Engineer: What is the target?

Analyst: Small ribosomal subunit protein uS19c from Glomeromycetes, possibly just one domain of it.

Engineer: Here is its sequence: MSRSLKKPLFINEKLLKKIEKVNQEGGKKAFKTWARSSVISPEMIGHTLLIHNGKKFLSRQITQDMVGHKLGEFAPTRQIGTHANE

And the starting nanobody, numbered sequentially: QVQLVESGGGLVQAGGSLRLSCAASGFGDRILFMAWYRQAPGKEREWVAAIIKSSGSTRYADSVKGRFTISRDNAKNTVYLQMNSLKPEDTAVYYCNVLARVGDYRGRLYWGQGTQVTVSA

Co-folded model of the target and the binder:
């Protein structure tokens, strides 16, 4: 049979509701998220997310090039140096 | 091959209505969500509305809430934007946008060619 995905790709709806709330507050205030497996959607562009990597939150501003990837790709579990990009 | 085809644009007087359609072909079951964006002359492209394919959950920009409704055909990869109480500031090229799965690991954005909506005073 054809190779199947281990998990279907999805967009986390709680994350989208948080994006909407931040937009309603008139800014792009950074916020924490644990939703590492969510696909990045275009609504998230320009927002700064603090993405949990298993130990700490790494700050990432979402750009158009990141759309379609998972959030967790930008908060690696064993990387150092992301702190320098505050 | 994949294709996005918008239709339903045109000229309408303020207060009027239009219904935009976007037919998405070639995606099979890979669509994660569908959205409408618009771009007025001299302005940045802005998000208008979106629908998540799996749940049917809808979202709208504040500027169109209560006037626009996004919906989809249950059996097809077609999304609609019903635009009521149109205002001259809704004048723009409206683009269909699809985020669809590519392979095992990620999605990709696809854009249509756009359809012009012009709202006269």
């Amino acid at each position: 049979m054809s190779r199947s995905l281990k998990k279907p790709l999805f967009i986390n709806e709680k994350l989208l509701k948080k994006i909407e709330k931040v937009n309603q507050e008139g800014g792009k205030k950074a916020f924490k998220t644990w939703a590492r497996s969510s696909v990045i959607s275009p609504e998230m562009i320009g927002h700064t997310l603090l993405i949990h990597n298993g130990k700490k939150f790494l700050s990432r501003q979402i750009t158009q090039d990141m759309v379609g990837h998972k959030l967790g790709e930008f908060a690696p579990t064993r990387q150092i140096g992301t702190h320098a990009n505050e | 091959q994949v294709q996005l085809v918008e239709s339903g644009g045109g000229l309408v007087q303020a207060g009027g209505s239009l219904r935009l359609s976007c037919a998405a072909s070639g995606f099979g079951d890979r669509i994660l969500f569908m959205a409408w964006y618009r771009q007025a002359p001299g302005k940045e492209r802005e998000w208008v509305a979106a629908i998540i394919k799996s749940s049917g959950s809808t979202r709208y920009a504040d500027s169109v809430k209560g006037r626009f409704t996004i919906s989809r055909d249950n059996a097809k990869n077609t999304v609609y934007l019903q635009m009521n109480s149109l205002k001259p500031e809704d004048t723009a090229v409206y683009y269909c946008n699809v985020l669809a799965r590519v392979g095992d690991y990620r999605g990709r954005l696809y854009w249509g060619q756009g359809t012009q909506v012009t709202v006269s005073a």

Where does it sit?

Analyst: Across target helices and loops, where hydrophobic L9, I11, L16, P42 and V67 mix with acidic E13, E20 and E43 and basic K6 and K70. All structures and binding changes here are computed, not measured.

Engineer: In the binder's CDR2, R59 touches target L16 and salt-bridges E20. Quick sanity check on R59K: gain, loss, or wash?

Analyst: A predicted loss, with no reliable pose. Lysine keeps the charge, so arginine's reach or broad guanidinium group may matter.

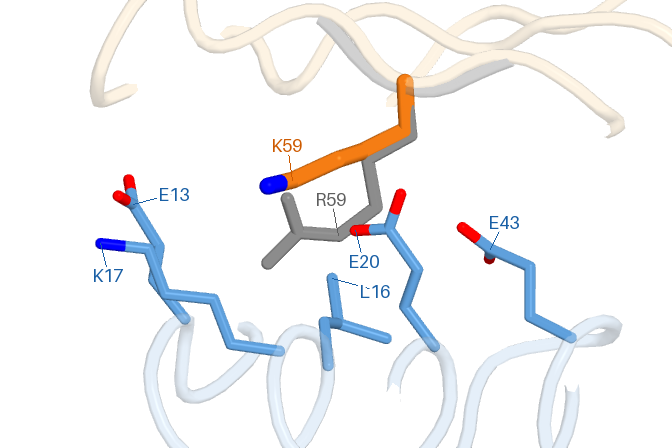
R59K overlaid on the earlier pose near target L16 and E20, with the old side chain gray, the new orange and target residues blue. Only one of the repeated predictions is pictured each time, with dashes for its possible hydrogen bonds; the discussion ignores those that don't recur across predictions.

Engineer: In CDR3, L99 contacts target I11 and S41, and D104 contacts L5. L99I with D104N: good idea or bad idea?

Analyst: Bad idea; predicted binding drops. The placement is uncertain, and neither substitution can take the blame alone.

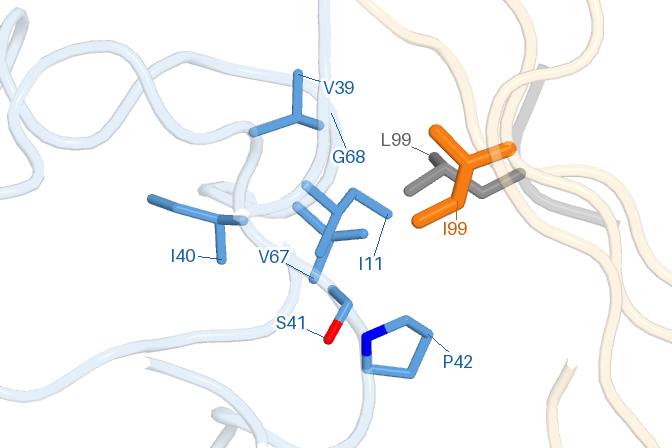
L99I near target I11, S41 and G68.

Engineer: CDR2's S55 hydrogen-bonds to target E13. Give me a call on S55E: keep, cut, or indifferent?

Analyst: Cut; modelled binding worsens. No dependable pose emerges, but an acid replacing a hydrogen-bond donor would likely repel E13.

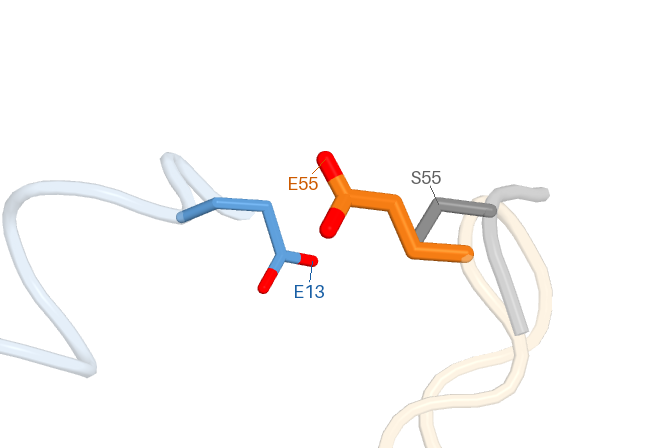
S55E beside target E13.

Engineer: Back to L99, against target I11 and S41. Is L99V alone a gain, loss, or wash?

Analyst: A predicted loss, without a trustworthy pose. Valine is shorter and branches nearer the backbone, so it may fill leucine's space poorly.

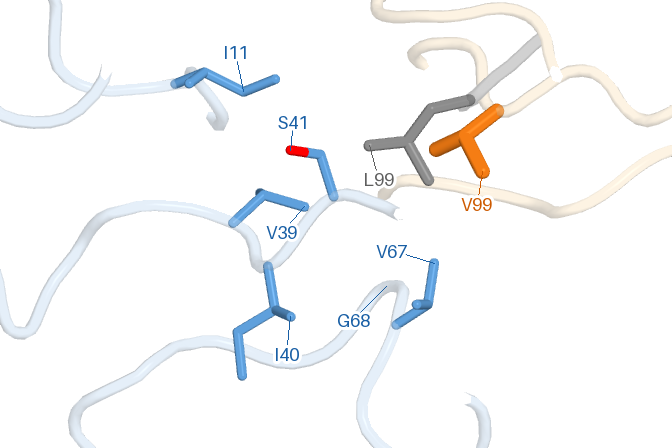
L99V near target I11, V39 and S41.

Engineer: R59 pairs with target E20, and CDR3's G107 shares a backbone hydrogen bond with G68. Good idea or bad to combine R59E and G107F?

Analyst: Bad; predicted binding falls sharply, and the pose is unresolved. Charge repulsion at E20 and crowding near G68 are both plausible.

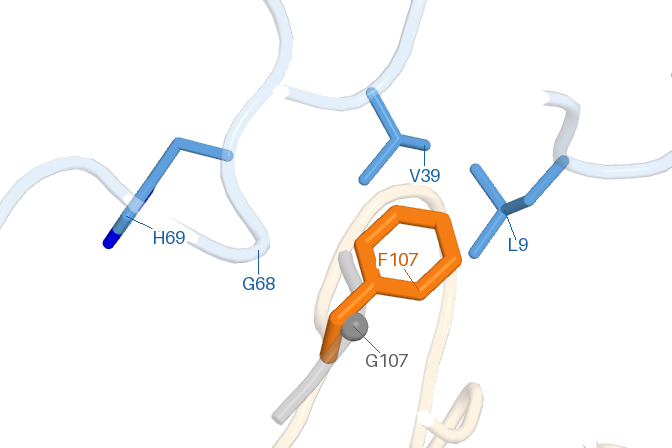
G107F overlaid on the earlier pose near target G68 and H69.

Engineer: In CDR3, R108 has no steady target contact, while L109 rests against P42 and V67. Your call on R108Y with L109T?

Analyst: Cut; computed binding is far worse, with no clear placement. Threonine may be too short, or tyrosine may disturb the loop.

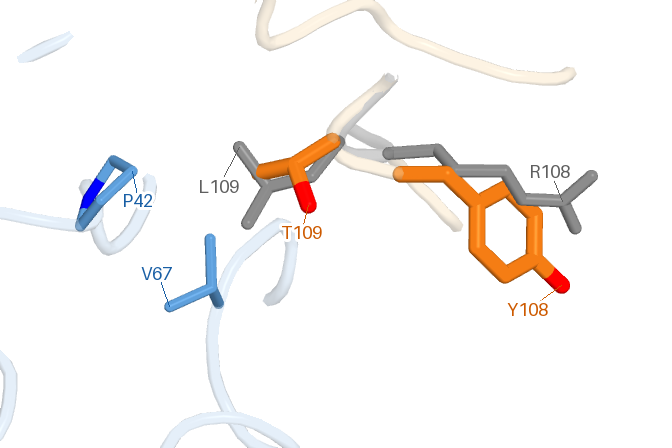
R108Y and L109T overlaid on the earlier pose near target P42 and V67.

Engineer: CDR2's S57 only grazes target E13. Sanity check on S57Y?

Analyst: A predicted wash. Tyrosine lies against E13, but binder R59 loses its E20 salt bridge, perhaps cancelling the benefit. The starting design remains the incumbent.

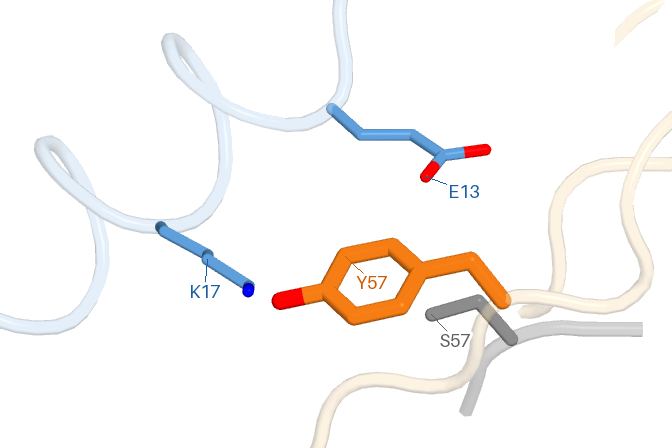
S57Y near target E13 and K17.

Engineer: CDR1's F33 covers target I11, S41 and P42. Is F33N a good idea or a bad one?

Analyst: Neither, really; predicted binding holds steady. Asparagine retains only the I11 contact, suggesting the ring is dispensable here. The incumbent keeps F33.

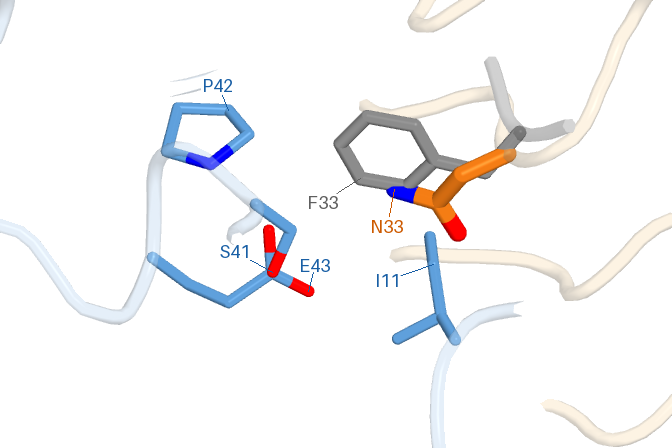
F33N near target I11, S41 and P42.

Engineer: CDR2's I52 touches target E13 and L16, and L109 touches P42 and V67. Keep or cut I52H with L109Q?

Analyst: Keep; predicted binding improves, making this the incumbent. H52 meets I11 and L16 and hydrogen-bonds to E43. Q109 still touches V67 and hydrogen-bonds to Q64. Both combine packing with a polar partner, which probably suits this mixed surface, though their contributions can't be separated.

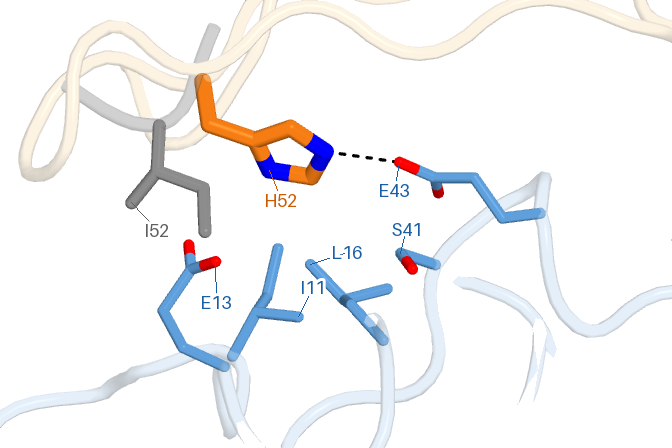
I52H near target I11, L16 and E43.

Engineer: CDR3's Y105 brushes target L9 and K70. Y105D: gain, loss, or wash?

Analyst: A predicted gain, so D105 joins the incumbent. Its contacts remain just as faint and don't explain the result, though attraction to nearby lysines might.

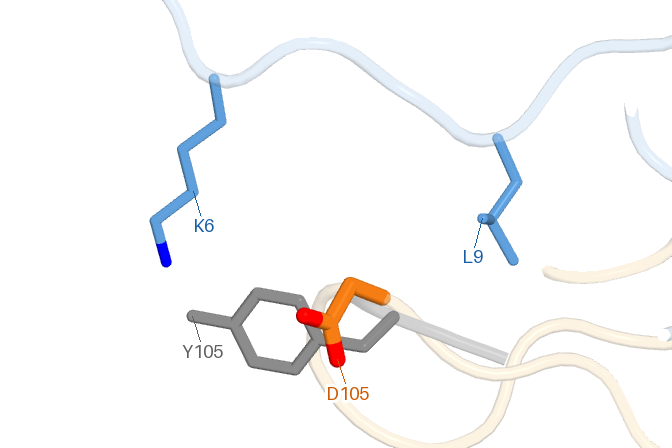
Y105D near target K6 and L9.

Engineer: In this incumbent, G107 lightly touches target L9 and G68. Good idea or bad to try G107L?

Analyst: Bad; modelled binding plunges, and no convincing pose remains. As with phenylalanine, there may be no room, or the loop may need glycine's flexibility.

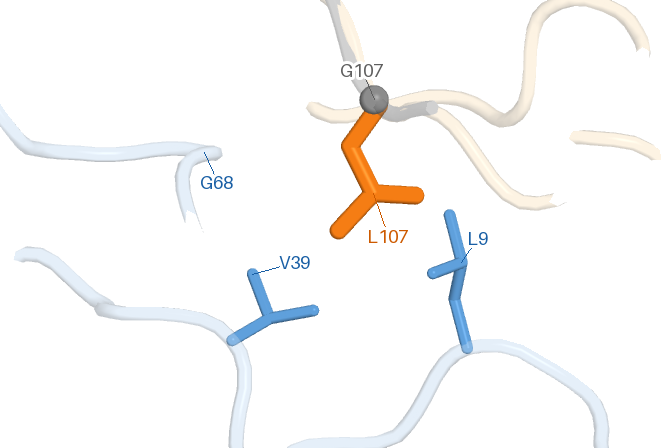
G107L overlaid on the earlier pose near target L9, V39 and G68.

Engineer: H52 contacts target I11 and L16 and hydrogen-bonds to E43. Give me a call on H52Y.

Analyst: Cut; predicted binding worsens. Tyrosine keeps those contacts and adds a hydrogen bond to S41, so the contacts offer no explanation. The larger ring may introduce strain.

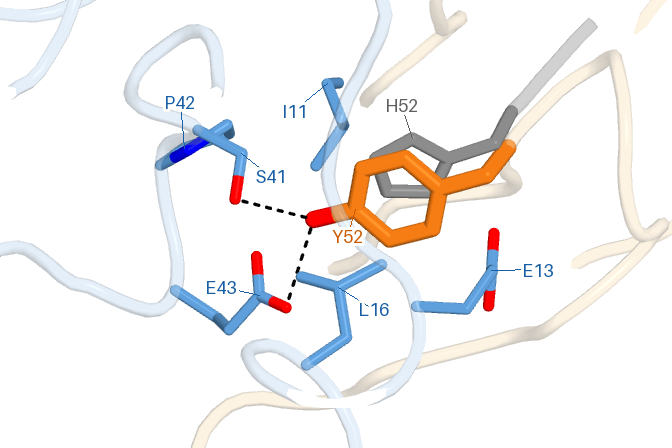
H52Y near target I11, L16, S41 and E43.

Engineer: D104 now just skims target K6. Quick check on D104W?

Analyst: A predicted loss. Tryptophan lies more fully against K6, but that probably doesn't repay removing a negative charge beside a lysine.

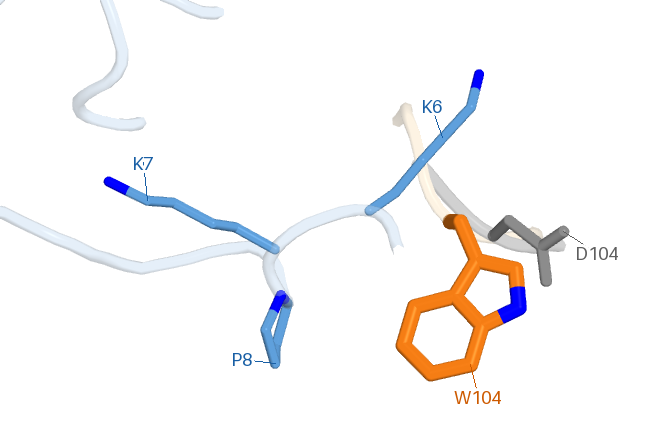
D104W near target K6, K7 and P8.

Engineer: L99 now sits against target G68. Is L99S a good idea or a bad one?

Analyst: Bad; computed binding drops steeply. Serine hardly reaches G68, although binder A50 gains contact with P42. Together with isoleucine and valine, this suggests leucine's size and shape both matter.

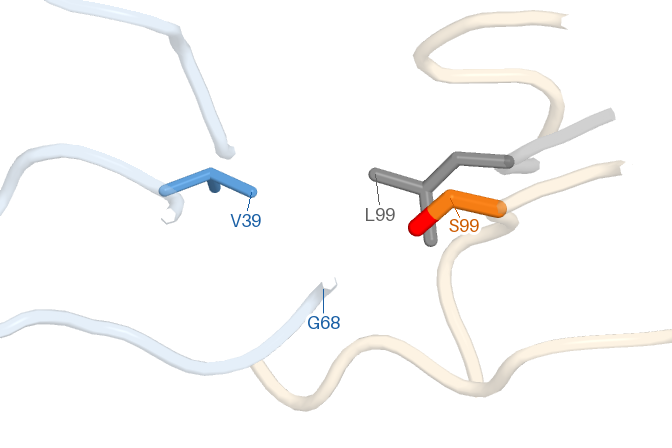
L99S near target V39 and G68.

Engineer: CDR3's R101 leans on target L9. R101E: keep, cut, or indifferent?

Analyst: Keep; predicted binding improves, and E101 enters the incumbent. Glutamate holds the L9 contact, while binder R106 gains one with H69. Negative charge may suit the nearby lysines or help arrange the loop.

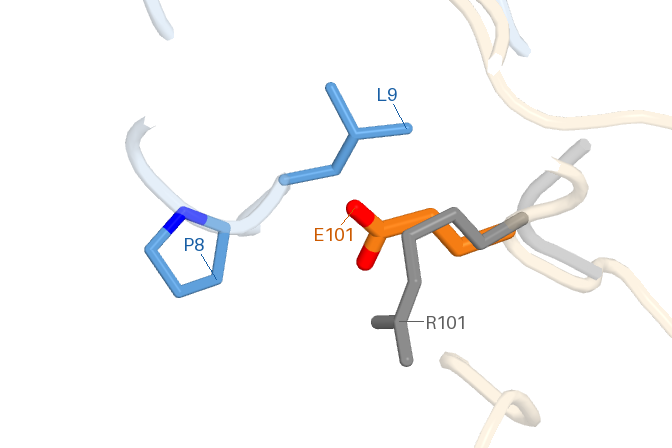
R101E near target P8 and L9.

Engineer: CDR2's A50 grazes target E43, and S57 now hydrogen-bonds to E13. Gain, loss, or wash for A50R with S57H?

Analyst: A large predicted loss. R50 touches P42 and salt-bridges E43, and binder L32 gains contact with V39. But H57 scarcely meets E13, S55 loses its E13 hydrogen bond, and H52 loses both its L16 contact and its E43 bond. The added bulk seems to disrupt CDR2's network, though either substitution could be responsible.

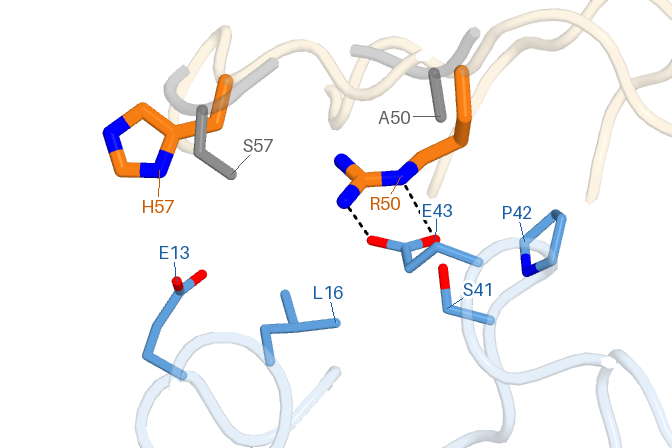
A50R and S57H near target E13, P42 and E43.

Engineer: E101 lies against target L9. Good idea or bad to try E101L?

Analyst: Bad; predicted binding is far weaker. Leucine still touches L9, but binder S57 loses its E13 hydrogen bond and R106 its H69 contact. Arginine, glutamate and leucine all reach L9, so glutamate's advantage probably lies in its charge.

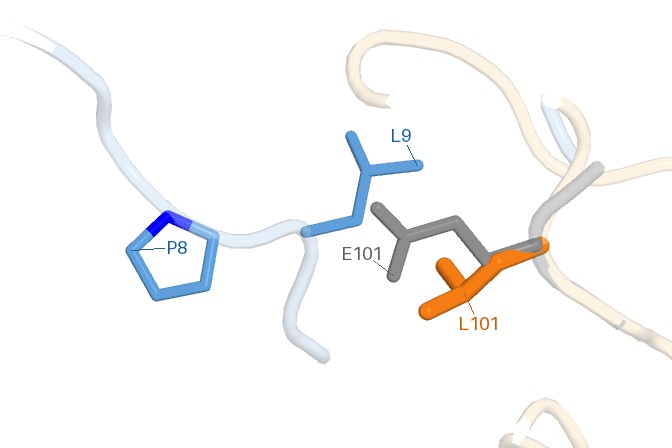
E101L near target P8 and L9.

Engineer: Which design comes out best overall?

Analyst: The incumbent carrying I52H, R101E, Y105D and L109Q, predicted to bind far better than the start: QVQLVESGGGLVQAGGSLRLSCAASGFGDRILFMAWYRQAPGKEREWVAAIHKSSGSTRYADSVKGRFTISRDNAKNTVYLQMNSLKPEDTAVYYCNVLAEVGDDRGRQYWGQGTQVTVSA

Its modelled interface is confident. Here binder D105 salt-bridges target K70, and R59 salt-bridges both E13 and E20.

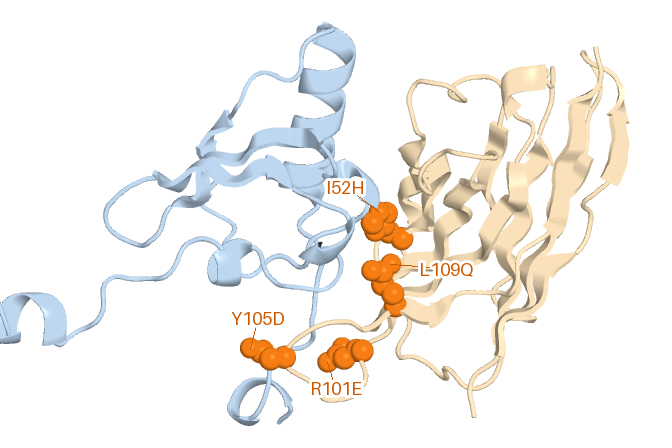
The final complex, with the target pale blue, the binder pale orange and side chains that differ from the start as orange spheres.

Engineer: So what does this target want from a binder?

Analyst: Facing its acidic E13, E20 and E43, the predictions favor arginine at binder position 59, a small hydrogen-bond donor at 55, and histidine at 52. That histidine arrives together with Q109, which engages target Q64 and V67. Toward the target's L9 and nearby lysines, they favor acids at binder positions 101, 104 and 105. Beside target G68, they favor leucine at 99 and glycine at 107, whose backbone makes the hydrogen bond.

Binder L32, F33, Y37 and W47 cover the hydrophobic stretch formed by target L9, I11 and P42, though position 33 tolerates asparagine in the starting design. The predictions argue against an acid at 55, a smaller residue at 99, bulk at 107, enlarging 50 and 57 together, and trading acids at 101 or 104 for hydrophobic residues. Extra contacts alone don't reliably improve predicted binding.